Minibinder designs against an AbiEi family antitoxin

The target is a type IV toxin-antitoxin system AbiEi family antitoxin from Actinomycetes.

Target sequence: MPELEATAAGIGAAMFGPEHAILMGVSAARLHGAIPRALAIALLAAPKQRAPLALTDRDASVRFVRRDTARLDAELMGTELGQALVTTVEQTVLDLTRRPDLGETAVDVPAAVRALYPRCDAHRLTELATEQRMRATLQRVIAMVGEQ

Starting binder sequence: MVEISLEFLHKMLAFAIKNGDEKIFERIKEFLDLITTGSMSGEDAEEFKEFIDEVRKKIEEDERQ

Computed backbone of the complex, before any changes:
């Protein structure tokens, strides 16, 4: 049974090239181990807007999110289809908090943010938030984690 | 709206990677672009079905080794 995220990354690499298709949001959170269940949506950051791709043998889809993919903080991870770009834990925490509804599982976002935040480098988080104009988002991350 | 199997997309991508088949990658890109921009004509859909069938046969032949 192929992993949704691995195939989605392959699809994105075919459409846009391997450097411009980046697993993000809940998909990245799952690959970082912060969401312990299979997802109905794979989120791909991509340089162009595209309609979602419905997958007939799953109740699932691939959704494209237009981003400046050259500026996202991403790292390579191994998948069944080879290496795929995935947003770092720092980028993922910010993205999850800014748009918690993108993966259609907003209920899982707070737990994922709490799981990822301790793994983040505080300096790197601040740099990313400044560079991407997400300072208010970072403050919401800090507040969310402190609420326990 | 053309829907596609996750399992079959995975198999096509894996097959293209294993064999270094750039033609399969290019065709996958062409059809995915058409599907995701809403630009697929009836002729494109027929070509896509033919392509799918062709790749399926190649995968099956490779699996028999």
């Amino acid at each position: 049974m192929p992993e949704l995220e691995a195939t989605a990354a392959g699809i994105g690499a075919a459409m846009f090239g391997p450097e411009h298709a980046i697993l993000m949001g809940v998909s990245a959170a799952r690959l970082h181990g912060a969401i312990p269940r299979a997802l109905a949506i794979a989120l791909l950051a991509a340089p162009k807007q595209r309609a979602p791709l419905a997958l007939t043998d799953r109740d699932a889809s691939v959704r494209f999110v237009r981003r400046d993919t050259a500026r996202l903080d991403a790292e390579l991870m191994g998948t069944e289809l080879g290496q795929a770009l995935v947003t770092t834990v720092e980028q993922t925490v910010l993205d999850l908090t800014r748009r918690p509804d993108l993966g259609e599982t907003a209920v899982d976002v707070p737990a994922a943010v709490r799981a990822l935040y301790p793994r983040c480098d505080a300096h790197r988080l601040t740099e990313l938030a400044t560079e991407q104009r997400m300072r208010a988002t970072l403050q919401r991350v800090i507040a969310m984690v402190g609420e326990q | 709206m053309v829907e596609i199997s996750l399992e079959f997309l995975h198999k096509m991508l894996a097959f293209a990677i294993k064999n270094g088949d750039e033609k399969i990658f290019e065709r996958i890109k062409e059809f995915l672009d058409l599907i995701t921009t809403g630009s697929m004509s009836g002729e494109d859909a027929e070509e896509f079905k033919e392509f799918i069938d062709e790749v399926r046969k190649k995968i099956e032949e490779d699996e028999r080794q």

Every structure and effect described here comes from computer prediction, not from measurement.

1. Q: In binder helix 2, Lys29 rests against target Ala14 and Met15. Can K29L be regarded as beneficial for predicted engagement of the target? A: No, it is predicted to be highly detrimental. No reliable bound arrangement emerges. Lysine may suit this spot by combining a nonpolar stem with a water-friendly tip. The parent sequence, meaning the best so far, stays unchanged until a design surpasses it.

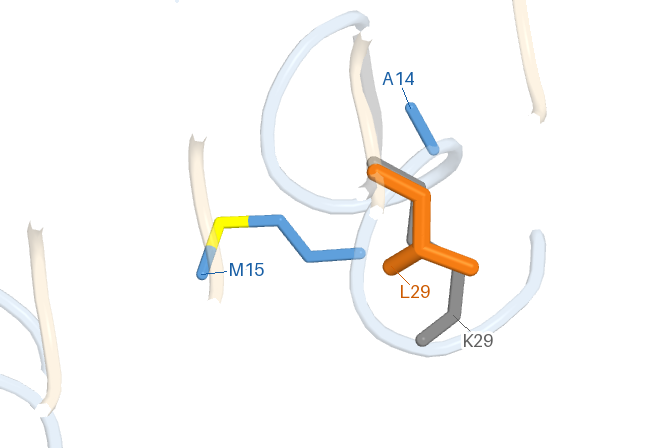
K29L beside target Ala14 and Met15, with the old side chain gray, the new one orange and target residues blue. In every panel, a dashed line is a polar contact in that particular model; some don't hold up in repeat predictions, and the text doesn't count them.

2. Q: In binder helix 1, Leu6 touches target Leu4, Thr7, Leu55 and Arg58, Leu9 touches target Ile11, and Leu13 touches target Gly10, Ile11 and Leu81. Predict the outcome of L6M+L9K+L13Y+K29F on complex formation. A: It is predicted to be strongly disfavoured. The binder's placement becomes uncertain. Charge and bulk may disrupt a largely nonpolar patch, but no single replacement can be blamed.

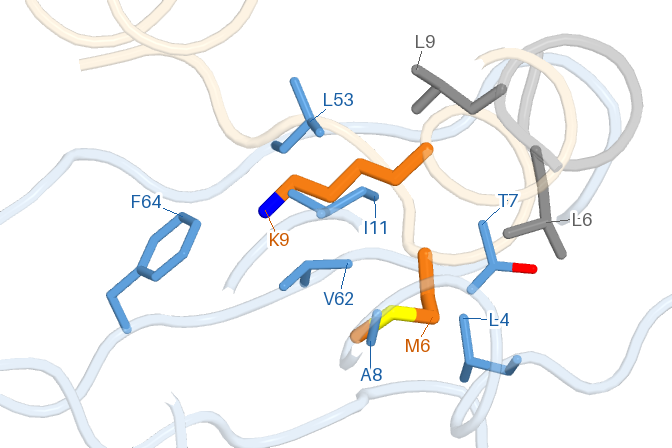
L6M and L9K, laid onto the earlier pose, near target Leu4, Thr7 and Ile11.

3. Q: Binder Thr36, in helix 2, touches target Met15, hydrogen-bonds to target Arg50 and pairs backbones with target Ala51. Does T36D improve predicted binding? A: No, it makes predicted binding much worse. No dependable complex forms in the model. Despite the nearby arginine, a carboxylate probably fits poorly where threonine offers both a methyl group and a hydroxyl.

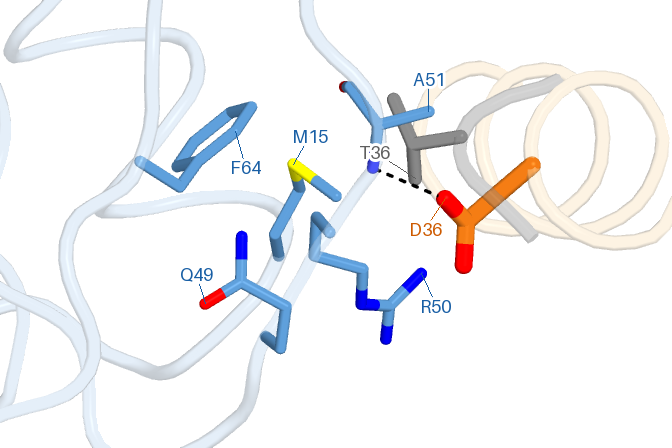
T36D near target Met15, Arg50 and Ala51.

4. Q: Starting from the same Thr36 contacts, explain briefly how T36W changes predicted binding. A: It erodes predicted binding. The tryptophan reaches target Leu53 and Phe64 and still bonds to the target Ala51 backbone, but the hydrogen bond to target Arg50 disappears. Binder Leu13 and Leu32 also leave target Ile11, suggesting that the large ring displaces neighbouring packing.

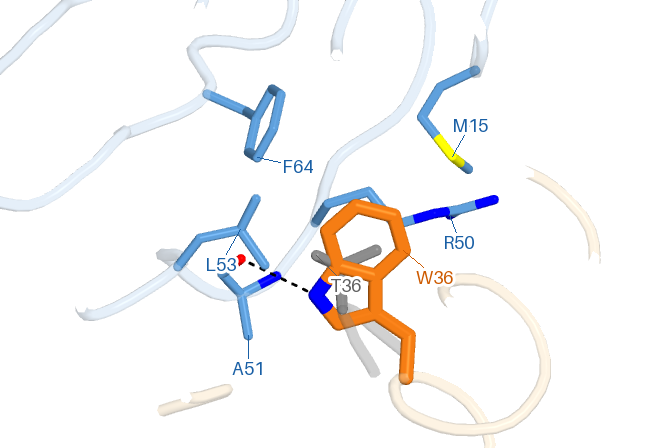
T36W among target Met15, Arg50, Ala51, Leu53 and Phe64.

5. Q: In binder helix 2, Ile28 grazes target Ala14, while Leu32 sits against target Ile11, Met15 and Leu53. Can I28L+L32K be regarded as beneficial in the model? A: No, it is predicted to be very detrimental. Leu28 meets target Ile11 and Ala14, but Lys32 keeps only target Met15 and lies near the positive target Arg50. Lost packing and repulsion are plausible causes, though the replacements are not tested separately.

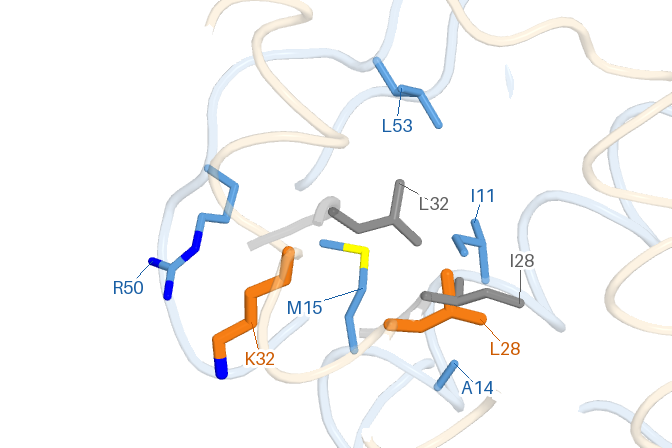
I28L+L32K near target Ile11, Ala14, Met15, Arg50 and Leu53.

6. Q: Binder Asp33, in helix 2, forms a salt bridge with target Arg50. Predict the outcome of D33E on complex formation. A: It is predicted to be disfavoured. Glu33 loses the bridge and only brushes target Met15, while binder Leu32 leaves target Leu53. In this parent sequence, the longer side chain apparently misplaces the charge.

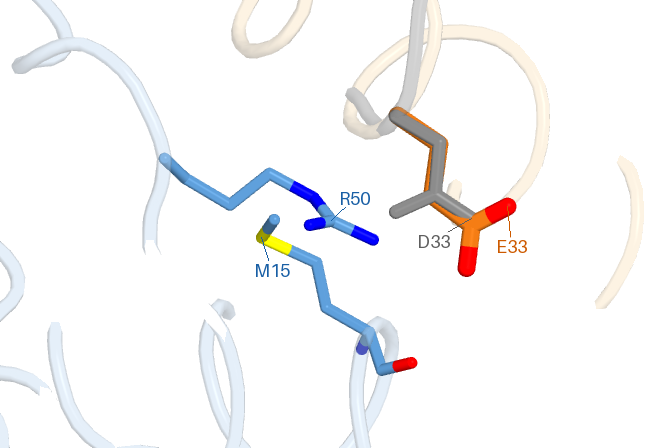
D33E near target Met15 and Arg50.

7. Q: In binder helix 1, Glu7 bonds through its backbone to the like-charged target Asp57. Binder His10 touches target Pro2, Glu80 and Leu81 and hydrogen-bonds to target Thr7. Does E7S+H10V improve predicted binding? A: No, it makes predicted binding far worse. Ser7 removes the repulsion and adds a hydrogen bond to target Asp57, but Val10 reaches only target Thr7. Losing the histidine's reach may outweigh that gain.

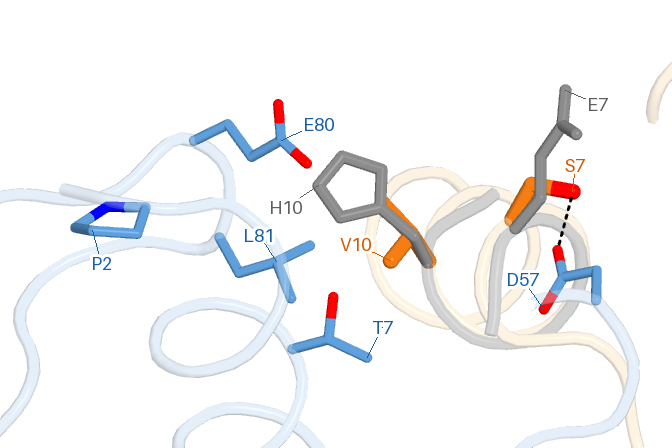
E7S+H10V with target Pro2, Thr7, Asp57, Glu80 and Leu81.

8. Q: Binder Phe25, in helix 2, makes only glancing contact with target Ala14. Explain briefly how F25V changes predicted binding. A: It boosts predicted binding. Val25 settles against target Ala14, and this closer nonpolar contact may account for the gain. This design becomes the parent sequence.

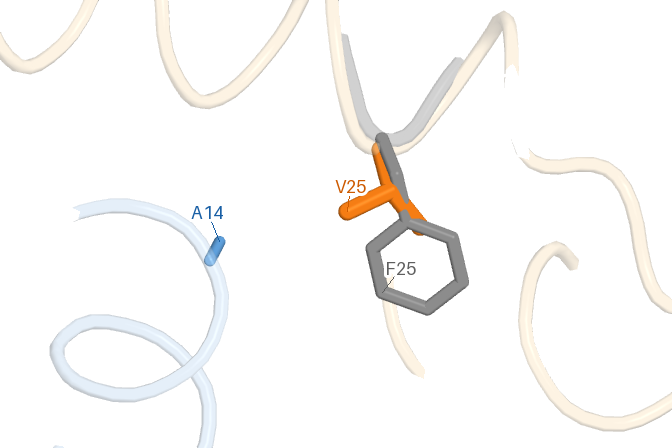
F25V beside target Ala14.

9. Q: At the binder's N-terminus, Met1 touches target Ala54 and Val2 skims target Leu53 and Ala54. Binder Leu32 and Thr36 flank target Met15. Can M1V+V2I+L32Y+T36E be regarded as beneficial in the model? A: No, it is predicted to be severely detrimental. The binder finds no convincing position. An acid at position 36 echoes design 3, although the other replacements could also contribute.

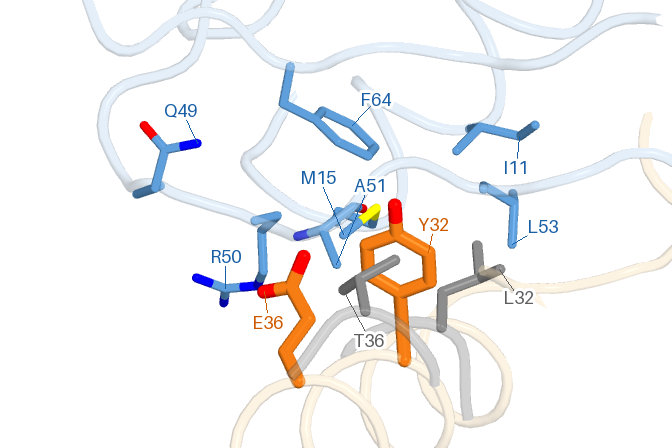
L32Y and T36E, laid onto the earlier pose, near target Ile11, Met15, Arg50 and Leu53.

10. Q: Binder Val25 touches target Ala14, and binder Asp33 pairs with target Arg50. Asp44 and Ile52, in binder helix 3, have no lasting target contact. Predict the outcome of V25W+D33E+D44E+I52Q on complex formation. A: It is predicted to be favoured, and all four replacements enter the parent sequence. Trp25 keeps the target Ala14 contact, so small size is not essential there. Glu33 only grazes target Met15 and Arg50, while Glu44 and Gln52 stay off the interface. Binder Ile35 gains target Leu53 and binder Thr36 gains target Phe64, which may offset the lost salt bridge. No replacement can be credited individually, and D33E alone was unfavourable.

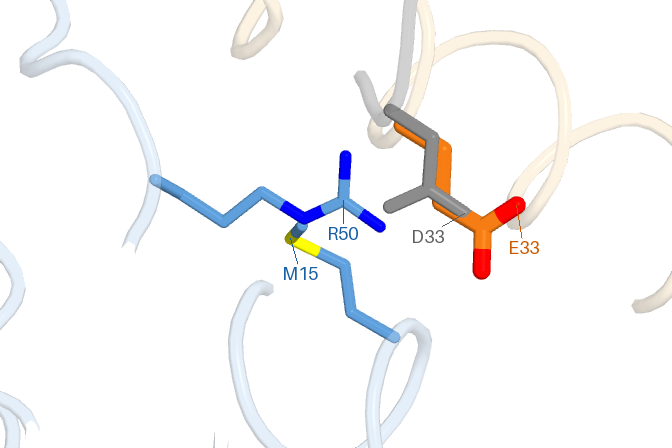
D33E near target Met15 and Arg50.

11. Q: Binder Leu6 nestles among target Pro2, Leu4, Thr7, Leu55 and Arg58, and binder His10 touches target Pro2, Glu80 and Leu81. Does L6Y+H10K improve predicted binding? A: No, it makes predicted binding much worse. Tyr6 hydrogen-bonds to target Glu3, Thr7 and Arg58 but leaves target Pro2 and Leu4. Lys10 trades the histidine's contacts for a salt bridge with target Glu3. The new polar bonds seem a poor substitute for the original packing.

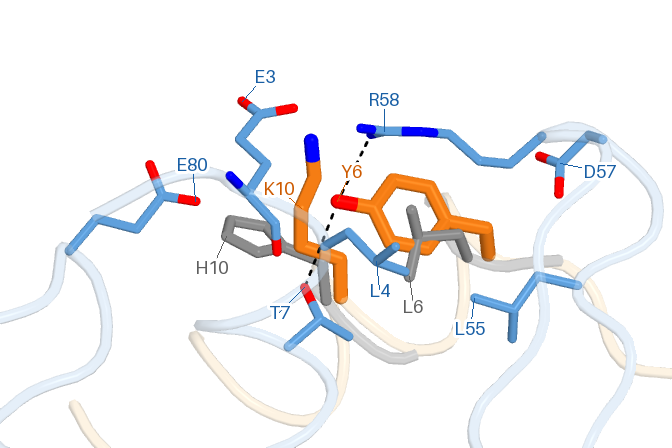
L6Y+H10K near target Glu3, Leu4, Thr7, Leu55, Arg58 and Glu80.

12. Q: Binder Val2 pairs backbones with target Ala54, Glu33 lies lightly against target Arg50, Ile35 touches target Leu53, and Thr36 contacts target Met15, Arg50, Ala51, Leu53 and Phe64. Explain briefly how V2S+E33K+I35T+T36W changes predicted binding. A: It sharply erodes predicted binding. No trustworthy complex emerges. T36W was already unfavourable alone, and Lys33 may repel target Arg50, but their shares are unknown.

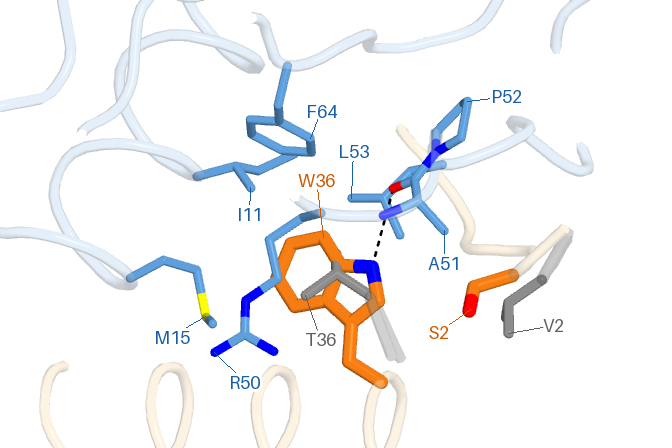
V2S and T36W, laid onto the earlier pose, near target Met15, Arg50, Pro52, Leu53 and Phe64.

13. Q: Binder Leu6 occupies the site lined by target Pro2, Leu4, Thr7, Leu55 and Arg58. Can L6M alone be regarded as beneficial in the model? A: No, it is predicted to be highly detrimental. Met6 keeps most partners but exchanges target Pro2 for Glu3, and binder His10 also leaves target Pro2. Leucine's branched shape probably matters, although these modest shifts do not fully explain so large a drop.

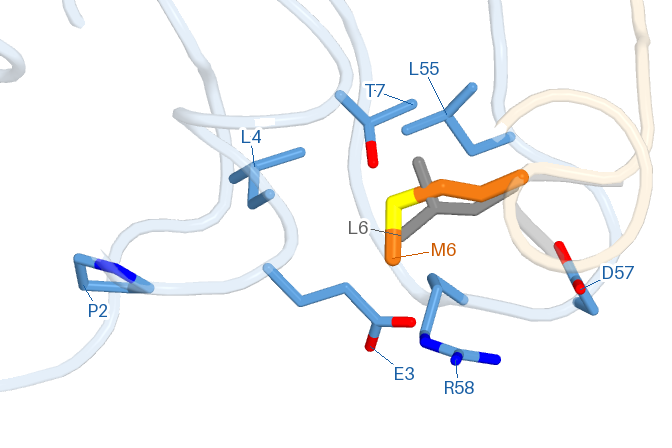
L6M among target Pro2, Glu3, Leu4, Thr7, Leu55 and Arg58.

14. Q: Glu43 and Lys57, in binder helix 3, make no persistent target contact. Predict the outcome of E43K+K57R on complex formation. A: It is predicted to be favoured, and this design becomes the parent sequence. Neither new side chain engages the target, so contacts do not explain the gain. A shift in overall charge or helix stability might.

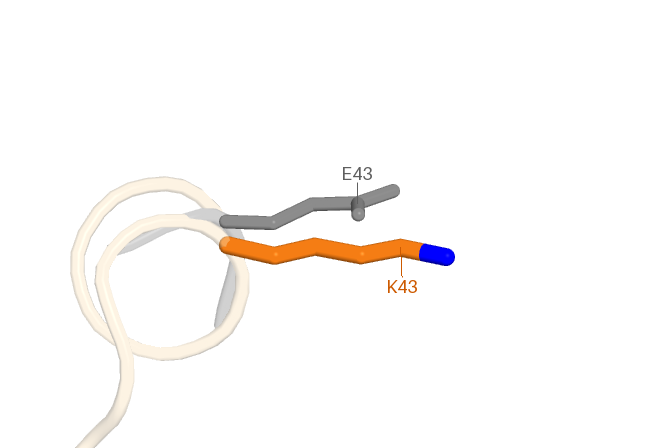
E43K, with no target residue close enough to draw.

15. Q: Binder Lys11, in helix 1, and Met40, in a loop, have no stable target partner. Does K11R+M40I improve predicted binding? A: No, it makes predicted binding far worse. Both remain off the interface, yet binder Glu33 and Thr36 lose their hydrogen bonds to target Arg50. The cause may be indirect, perhaps a reshaped loop after helix 2.

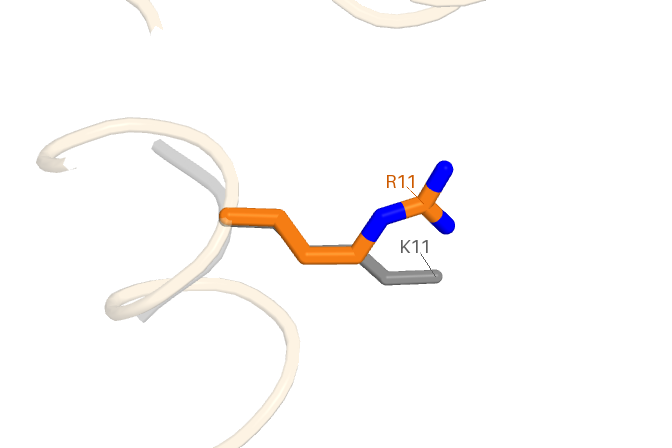
K11R, with no target residue near enough to show.

16. Q: Binder Glu30, in helix 2, does not steadily touch the target. Explain briefly how E30F changes predicted binding. A: It erodes predicted binding. Phe30 finds no partner either. Binder Met1 leaves target Pro52, Leu53 and Ala54, while binder His10 regains its bond to target Thr7. These distant shifts give no clear explanation.

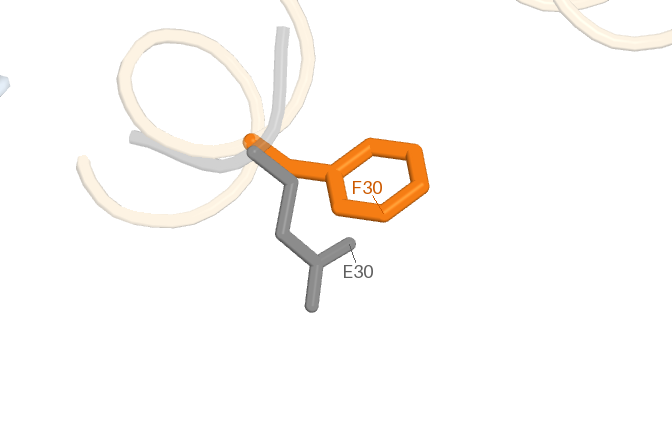
E30F, with no target residue within drawing range.

17. Q: Binder Ser5, just before helix 1, hydrogen-bonds to target Asp57 and, through its backbone, to target Thr56. Can S5E be regarded as beneficial in the model? A: No, it is predicted to be inconsequential. Glu5 loses both bonds and lies against the like-charged target Asp57, while binder Glu3 gains contact with target Thr56. This edge of the interface appears tolerant. The parent sequence keeps Ser5.

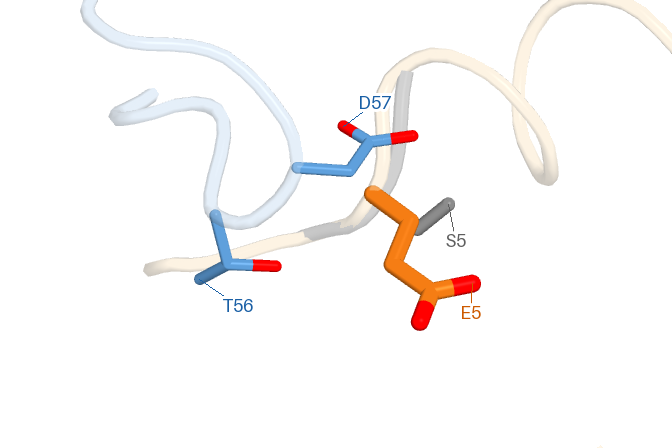
S5E beside target Thr56 and Asp57.

The best overall is design 14, which carries F25W+D33E+E43K+D44E+I52Q+K57R relative to the start. It is predicted to bind far better than the starting binder, with a confidently modelled interface.

Final binder sequence: MVEISLEFLHKMLAFAIKNGDEKIWERIKEFLELITTGSMSGKEAEEFKEFQDEVRRKIEEDERQ

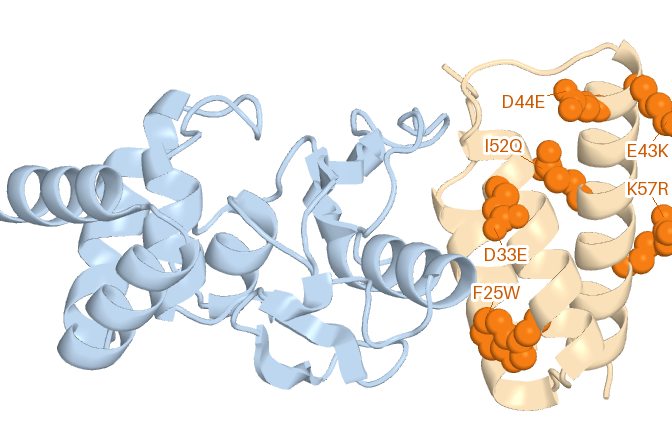
The whole final complex, with the target pale blue, the binder pale orange and side chains that differ from the start as orange spheres.

The predictions favour a binder whose N-terminal backbone pairs with target Ala54, Thr56 and Asp57, followed by two closely packed helices. In helix 1, they favour leucine at position 6 between target Leu4 and Leu55, and support keeping Leu9 and Leu13 against target Ile11 and His10 against target Pro2, Glu80 and Leu81. In helix 2, they favour valine or tryptophan at 25 beside target Ala14, Lys29 and Leu32 against target Met15, and a small threonine at 36 that both packs and hydrogen-bonds to target Arg50. Position 33 stays acidic, though its salt bridge proves dispensable in combination with other replacements.

The predictions argue against acids or bulky rings at 36, methionine at 6, and nonpolar replacements at 29 or 30. Designs that put lysine at 9, 10, 32 or 33 also fare poorly, though always alongside other changes. Extra polar bonds do not appear to make up for lost packing, and positions away from the target can shift predicted binding in either direction.